Researcher: The target is Mini-ribonuclease 3 from Natranaerobius: MKAFEKTIEQKTKTGQFSPQSLAYLGDAVYELYVRLQSTATPYNSVSNLHENTVRLVSAPTQAVLLDKIYPKLTKEEQAIVRRGKNAKVHQPPKGVRYYEYRLATGFEALVGYLYLKEREDRIEELLINEVNRELSNEECK

The starting minibinder is: QPFSEDEIFEFLKENPEESRRYMREIYRNYGVDFLDSLLRRFADEGAQEPLDSFFDEGDLELFREMQ

Here is the predicted structure of the unmutated complex.
Amino acid sequence: MKAFEKTIEQKTKTGQFSPQSLAYLGDAVYELYVRLQSTATPYNSVSNLHENTVRLVSAPTQAVLLDKIYPKLTKEEQAIVRRGKNAKVHQPPKGVRYYEYRLATGFEALVGYLYLKEREDRIEELLINEVNRELSNEECK
Amino acid sequence: QPFSEDEIFEFLKENPEESRRYMREIYRNYGVDFLDSLLRRFADEGAQEPLDSFFDEGDLELFREMQ
């Protein structure tokens, strides 16, 4: 990991990450936070943990989260979201609307950007309550 | 009675800046599946300019309406 971390530090320092690379990384980082929050929520079975993860990391849910957090974003953060939305991407999978896919890519680019800037505090500030609310919606019935 | 998908596609392909202006009307008059099909066609053809115009300011407000 040290050589890998060194490469990441060099690219972060020079700003060489493309929006596609930011979203690629953000996908994994966001899923980690979803899994951490799901595991920390009491009375969940392993089966529920998997189902909640699939739902929360889906493009429709990420688009909803982006809408909810967008008013809290700085201009710099909004610019990263725009770069992610406008990144050249392939067609989304069947069952995923193109509009949601583009919004979700913007959301993931923001998460990847904040992670590379060592701003996990900002990721948690923006998302911890929104993720918990989405987990609770499944259980409020 | 309104325009066909092909007519809208060709208009926006030749006038990509109009995508933002007409995005909400396209959704309201033709529905989400039509809008999705239109966006996919632009992506298939590599027509980035109309796509970028769709995803400018107001896209989240329209997304809320589509929910």

Modeller: Every structure and outcome here is computed by a structural model, so the effects are plausible but untested.

Researcher: In the binder's fourth helix, Asp52 rests against the target's Asn86 and forms a salt bridge with its Arg102. What does D52I do?

Modeller: It brings a large predicted loss, and the mutant has no reliable pose. Isoleucine cannot pair with arginine, and a branched hydrocarbon probably suits this polar patch poorly. The starting design remains the current lead.

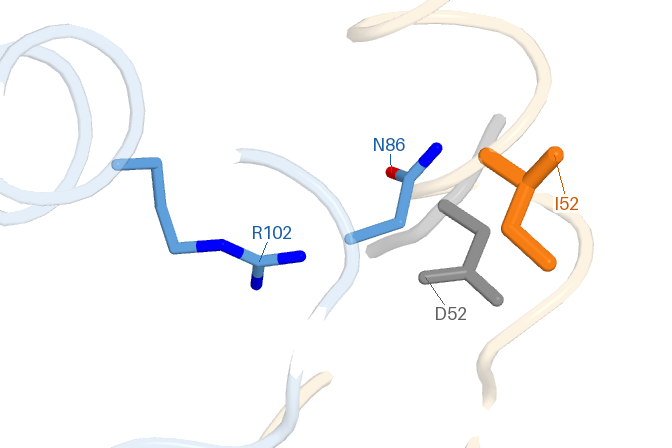
D52I beside the target's Asn86 and Arg102, with the old side chain in gray, the new one in orange and target residues in blue. Only one of the repeated predictions is pictured each time, with dashes for its possible hydrogen bonds; the discussion ignores those that don't recur across predictions.

Researcher: Phe54, in the same helix, only grazes the target's Tyr99. What about F54I?

Modeller: Predicted binding is stronger, and this mutant becomes the current lead. Ile54 also just brushes Tyr99, so the contacts don't explain the gain.

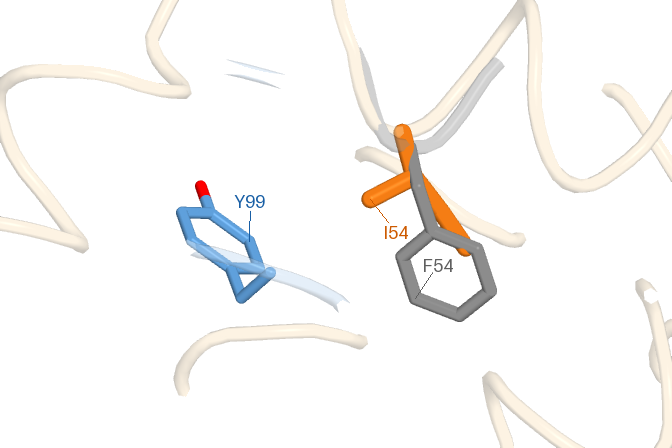
F54I near the target's Tyr99.

Researcher: Asp59, in the binder's fifth helix, makes a salt bridge with the target's Lys85, and its backbone hydrogen-bonds to Tyr99. How does D59A fare?

Modeller: Predicted binding is much weaker than for the current lead. Ala59 keeps the backbone bond and sits against Tyr99, but it has no charge to offer Lys85. The missing salt bridge is the likely cost.

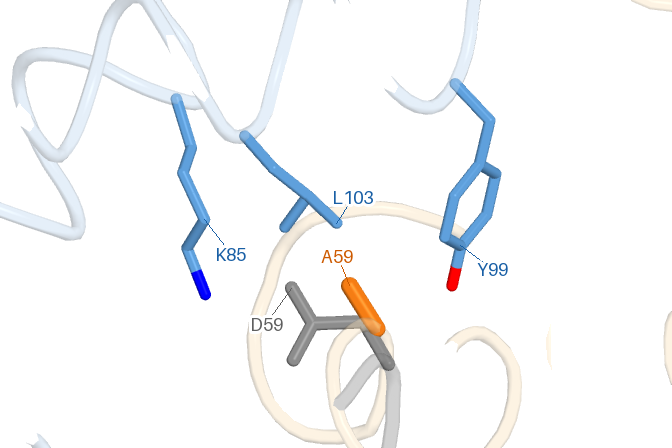
D59A with the target's Lys85, Tyr99 and Leu103.

Researcher: Ala43, in the binder's third helix, lies against the target's Tyr98. What happens with A43I?

Modeller: The result is a large predicted loss. Ile43 touches Tyr98 and also reaches Val89 and Gln91 in a target loop, while the binder's Arg40 gains a hydrogen bond to the backbone of Pro93. Those additions don't account for a loss, though a branched, nonpolar group may be a poor match for the loop's polar atoms.

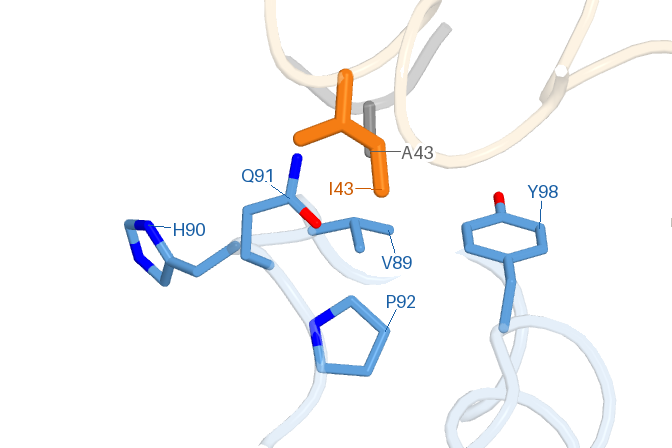
A43I with the target's Val89, His90, Gln91, Pro92 and Tyr98.

Researcher: Leu51, in the binder's fourth helix, also leans on the target's Tyr98. What does L51A give?

Modeller: Predicted binding is sharply reduced, and the model cannot place the binder with confidence. Alanine is probably too short to cover the tyrosine ring as leucine does.

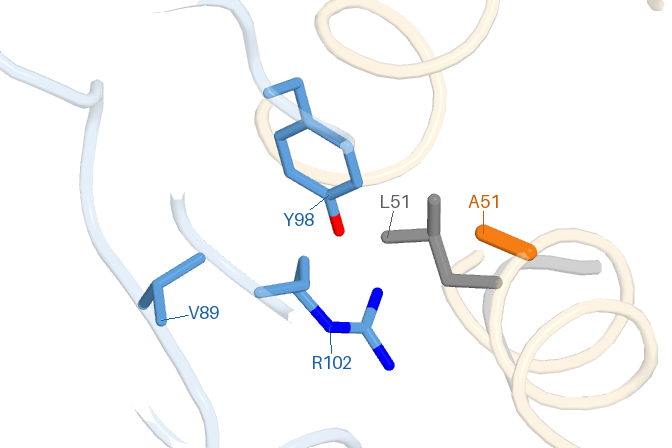
L51A with the target's Val89, Tyr98 and Arg102.

Researcher: Back to the binder's Asp59, which pairs with the target's Lys85 and bonds to Tyr99 through its backbone. How about D59S?

Modeller: It is far weaker than the current lead in predicted binding. Ser59 hydrogen-bonds to Lys85 and retains the backbone bond to Tyr99. Taken with the alanine mutant, this suggests that the negative charge matters and a neutral hydrogen bond cannot replace it.

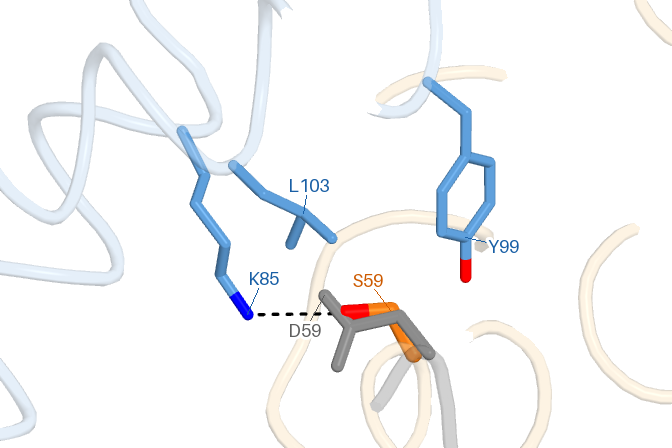
D59S with the target's Lys85, Tyr99 and Leu103.

Researcher: Gln67, at the binder's C-terminus, makes only glancing contact with the target's Val64 and Glu100. What is the effect of Q67F?

Modeller: A steep predicted loss. Phe67 settles against the target's Ala63, Val64, Asp67 and Leu103, but contacts elsewhere disappear. The binder's Leu39 leaves Tyr99, and the backbone hydrogen bonds from Arg40 to Gln91 and from Asp59 to Tyr99 are gone. Accommodating the ring may shift the binder at the expense of more useful interactions.

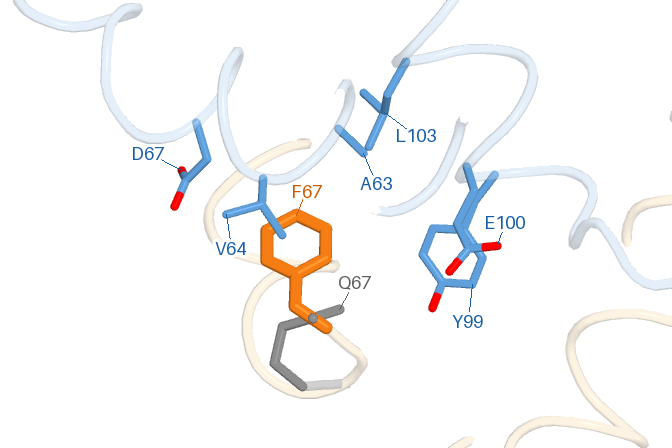
Q67F with the target's Ala63, Val64, Asp67, Tyr99, Glu100 and Leu103.

Researcher: The current lead still has Ala43 against the target's Tyr98. What does A43F do there?

Modeller: Predicted binding is greatly reduced. Phe43 contacts the target's His90, Gln91 and Tyr98, but the binder loses both Asp59's backbone bond to Tyr99 and Leu62's packing on that residue. This large, nonpolar ring may displace the binder enough to loosen its fifth helix.

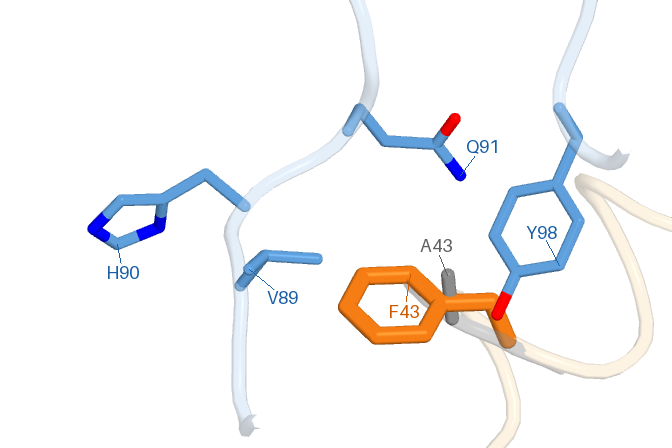
A43F with the target's Val89, His90, Gln91 and Tyr98.

Researcher: Leu60, in that fifth helix, nestles among the target's Leu66, Asp67, Tyr70 and Leu103. How does L60I compare?

Modeller: The predicted loss is large, and no dependable pose emerges. The two side chains are the same size, so shape is the likely cause. Isoleucine branches next to the backbone, which can alter packing and is less favorable in a helix.

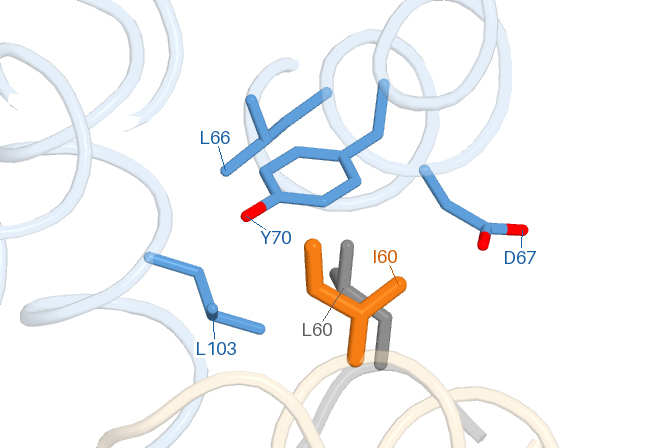
L60I with the target's Leu66, Asp67, Tyr70 and Leu103.

Researcher: Leu39, in the binder's third helix, touches both Tyr98 and Tyr99 of the target. What about L39E?

Modeller: Predicted binding is much weaker, with the binder's placement left uncertain. Glutamate would put a charge where leucine supplies nonpolar contact with the rings, and burying that charge is probably costly.

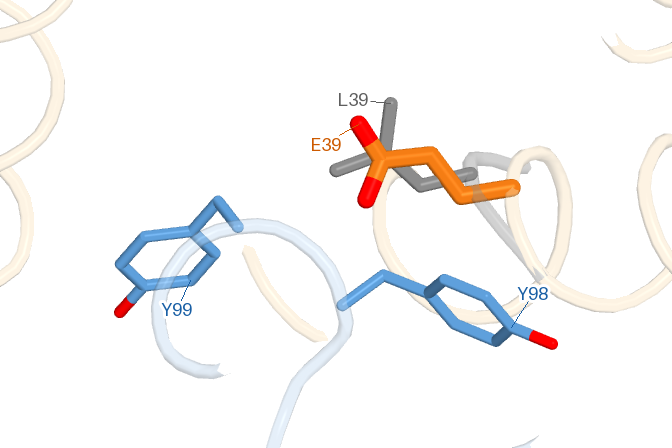
L39E with the target's Tyr98 and Tyr99.

Researcher: And A43Y, replacing the binder's alanine beside the target's Tyr98?

Modeller: This mutant shows a large predicted loss against the current lead. Tyr43 contacts the target's Lys88, Gln91 and Tyr98 and hydrogen-bonds to the backbone of Val89, while the binder's Arg40 loses its backbone bond to Gln91. The new bond apparently isn't enough, perhaps because so long a side chain fits awkwardly against the loop.

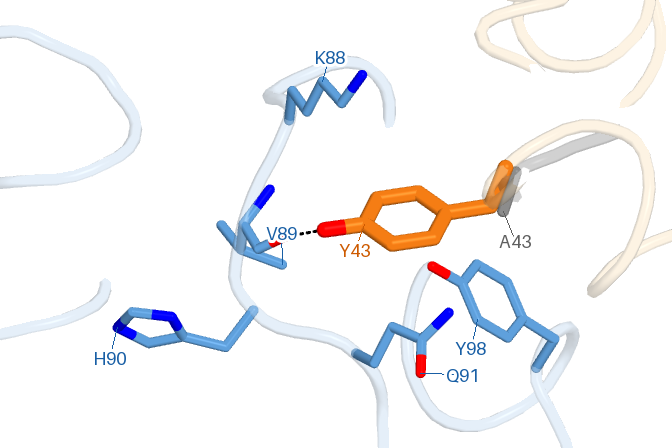
A43Y with the target's Lys88, Val89, His90, Gln91 and Tyr98.

Researcher: Returning to the binder's Leu51, packed against the target's Tyr98, what does L51Q do?

Modeller: Predicted binding falls far below that of the current lead, and the model finds no convincing arrangement for the pair. Glutamine has roughly the reach of leucine but ends in a polar amide. Together with L51A, this implies that the position needs both bulk and nonpolar character.

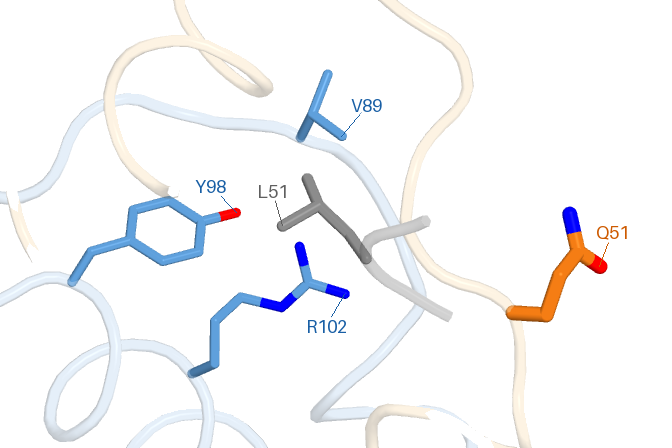
L51Q, overlaid on the earlier design's pose, with the target's Val89, Tyr98 and Arg102.

Researcher: What happens with L60F, where the binder's leucine meets the target's Leu66, Asp67, Tyr70 and Leu103?

Modeller: Predicted binding is markedly reduced. Phe60 touches the same target residues, but its neighbor Asp59 loses the salt bridge to Lys85 and the backbone bond to Tyr99. The larger ring probably nudges the helix out of position. As with isoleucine, being hydrophobic seems insufficient without leucine's shape.

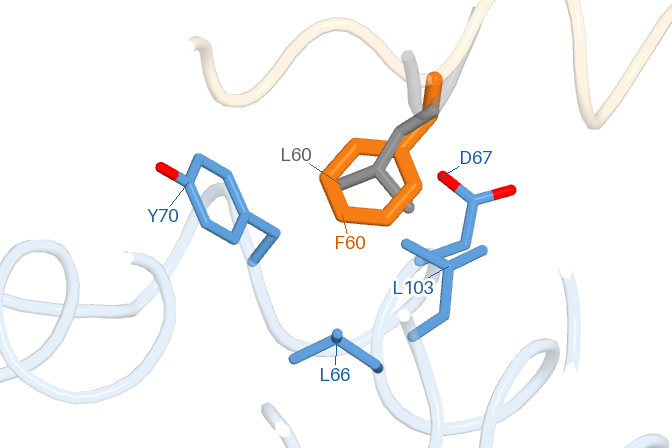
L60F with the target's Leu66, Asp67, Tyr70 and Leu103.

Researcher: How about A43H, again at the binder's alanine that rests on the target's Tyr98?

Modeller: That gives a predicted gain, so the current lead now carries F54I+A43H. His43 packs against the target's Gln91 and Tyr98, and hydrogen-bonds to Tyr98 and to the backbone of Val89 and Gln91. The binder's Arg40 gives up its hydrogen bonds to Gln91 and its contact with Pro92, yet the trade appears worthwhile. Histidine's compact ring can both donate and accept hydrogen bonds, which likely lets it match this loop better than isoleucine, phenylalanine or tyrosine.

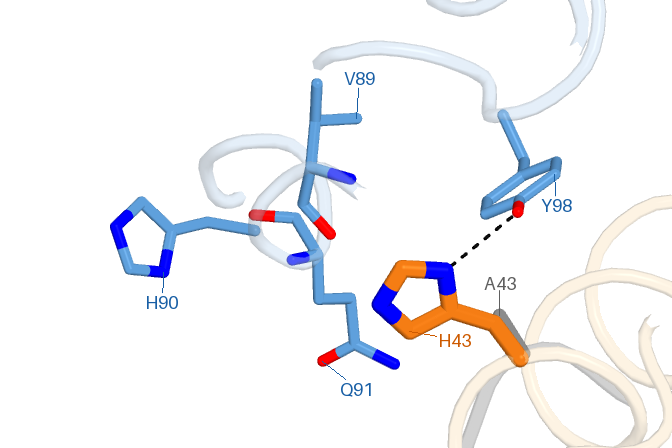
A43H with the target's Val89, His90, Gln91 and Tyr98.

Researcher: Phe55, in the loop after the binder's fourth helix, contacts the target's Tyr98, Tyr99 and Arg102. What does F55M do?

Modeller: Compared with the current lead, predicted binding is far weaker, and the pose is no longer trustworthy. Methionine is hydrophobic but flexible, and it probably cannot stand in for a flat, rigid ring against the tyrosines and arginine.

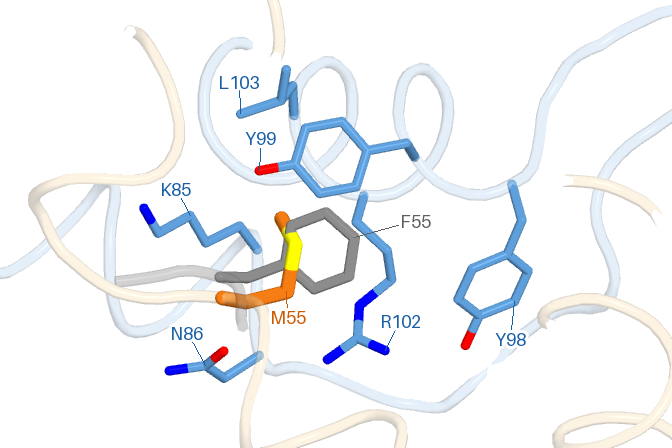
F55M with the target's Lys85, Asn86, Tyr98, Tyr99, Arg102 and Leu103.

Researcher: And L39V, at the binder's leucine that spans the target's Tyr98 and Tyr99?

Modeller: It produces a large predicted loss, without a well-defined pose. Valine is nonpolar, but it is shorter and less suited to a helix, so it may fail to reach both rings. With L39E, this suggests that length matters here as well as hydrophobicity.

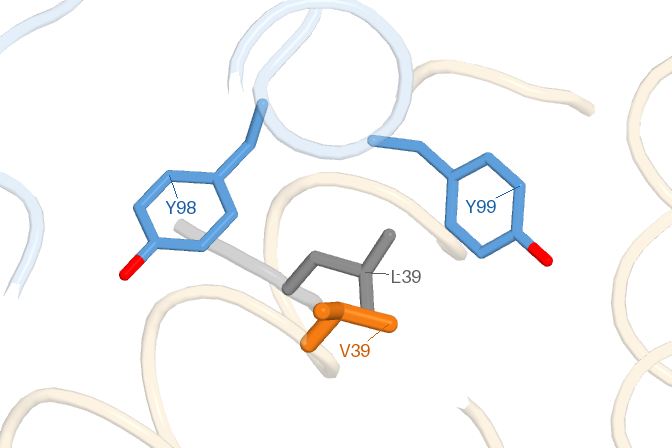
L39V with the target's Tyr98 and Tyr99.

Researcher: Which design comes out best overall?

Modeller: The one with F54I+A43H. Its predicted binding is much stronger than that of the starting design, and its interface is modelled with confidence.

Its sequence is: QPFSEDEIFEFLKENPEESRRYMREIYRNYGVDFLDSLLRRFHDEGAQEPLDSIFDEGDLELFREMQ

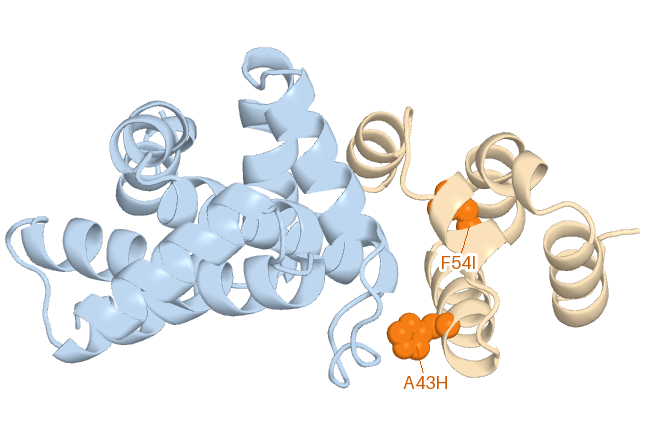
The whole final complex, with the target in pale blue, the binder in pale orange and the side chains changed by F54I+A43H as orange spheres.

Researcher: So what does this target want from a binder?

Modeller: The predictions favor close nonpolar packing around the target's Tyr98 and Tyr99, with leucine at binder positions 39 and 51 and phenylalanine at 55. They also favor leucine at 60, against the target's Leu66, Asp67, Tyr70 and Leu103. The binder's Leu62, Phe63 and Met66 add contact with Tyr99, though none was varied. At 54, isoleucine is preferred to phenylalanine for reasons the contacts don't reveal.

Around that core, the predictions favor histidine at 43 to hydrogen-bond with the target's loop, and aspartate at 59 to pair with Lys85. Aspartate also beats isoleucine at 52, beside Asn86, although its salt bridge to Arg102 is absent from the final model. In that model the binder's Asp33, Asp56 and Arg64 form salt bridges with the target's Arg97, Arg82 and Asp67 respectively, but their importance is untested.

The predictions argue against shortening, reshaping or adding polarity to the core side chains, and against removing the charge at 52 or 59. They also disfavor phenylalanine at 43, 60 or 67 and isoleucine or tyrosine at 43, where touching more of the target is no guarantee of stronger predicted binding.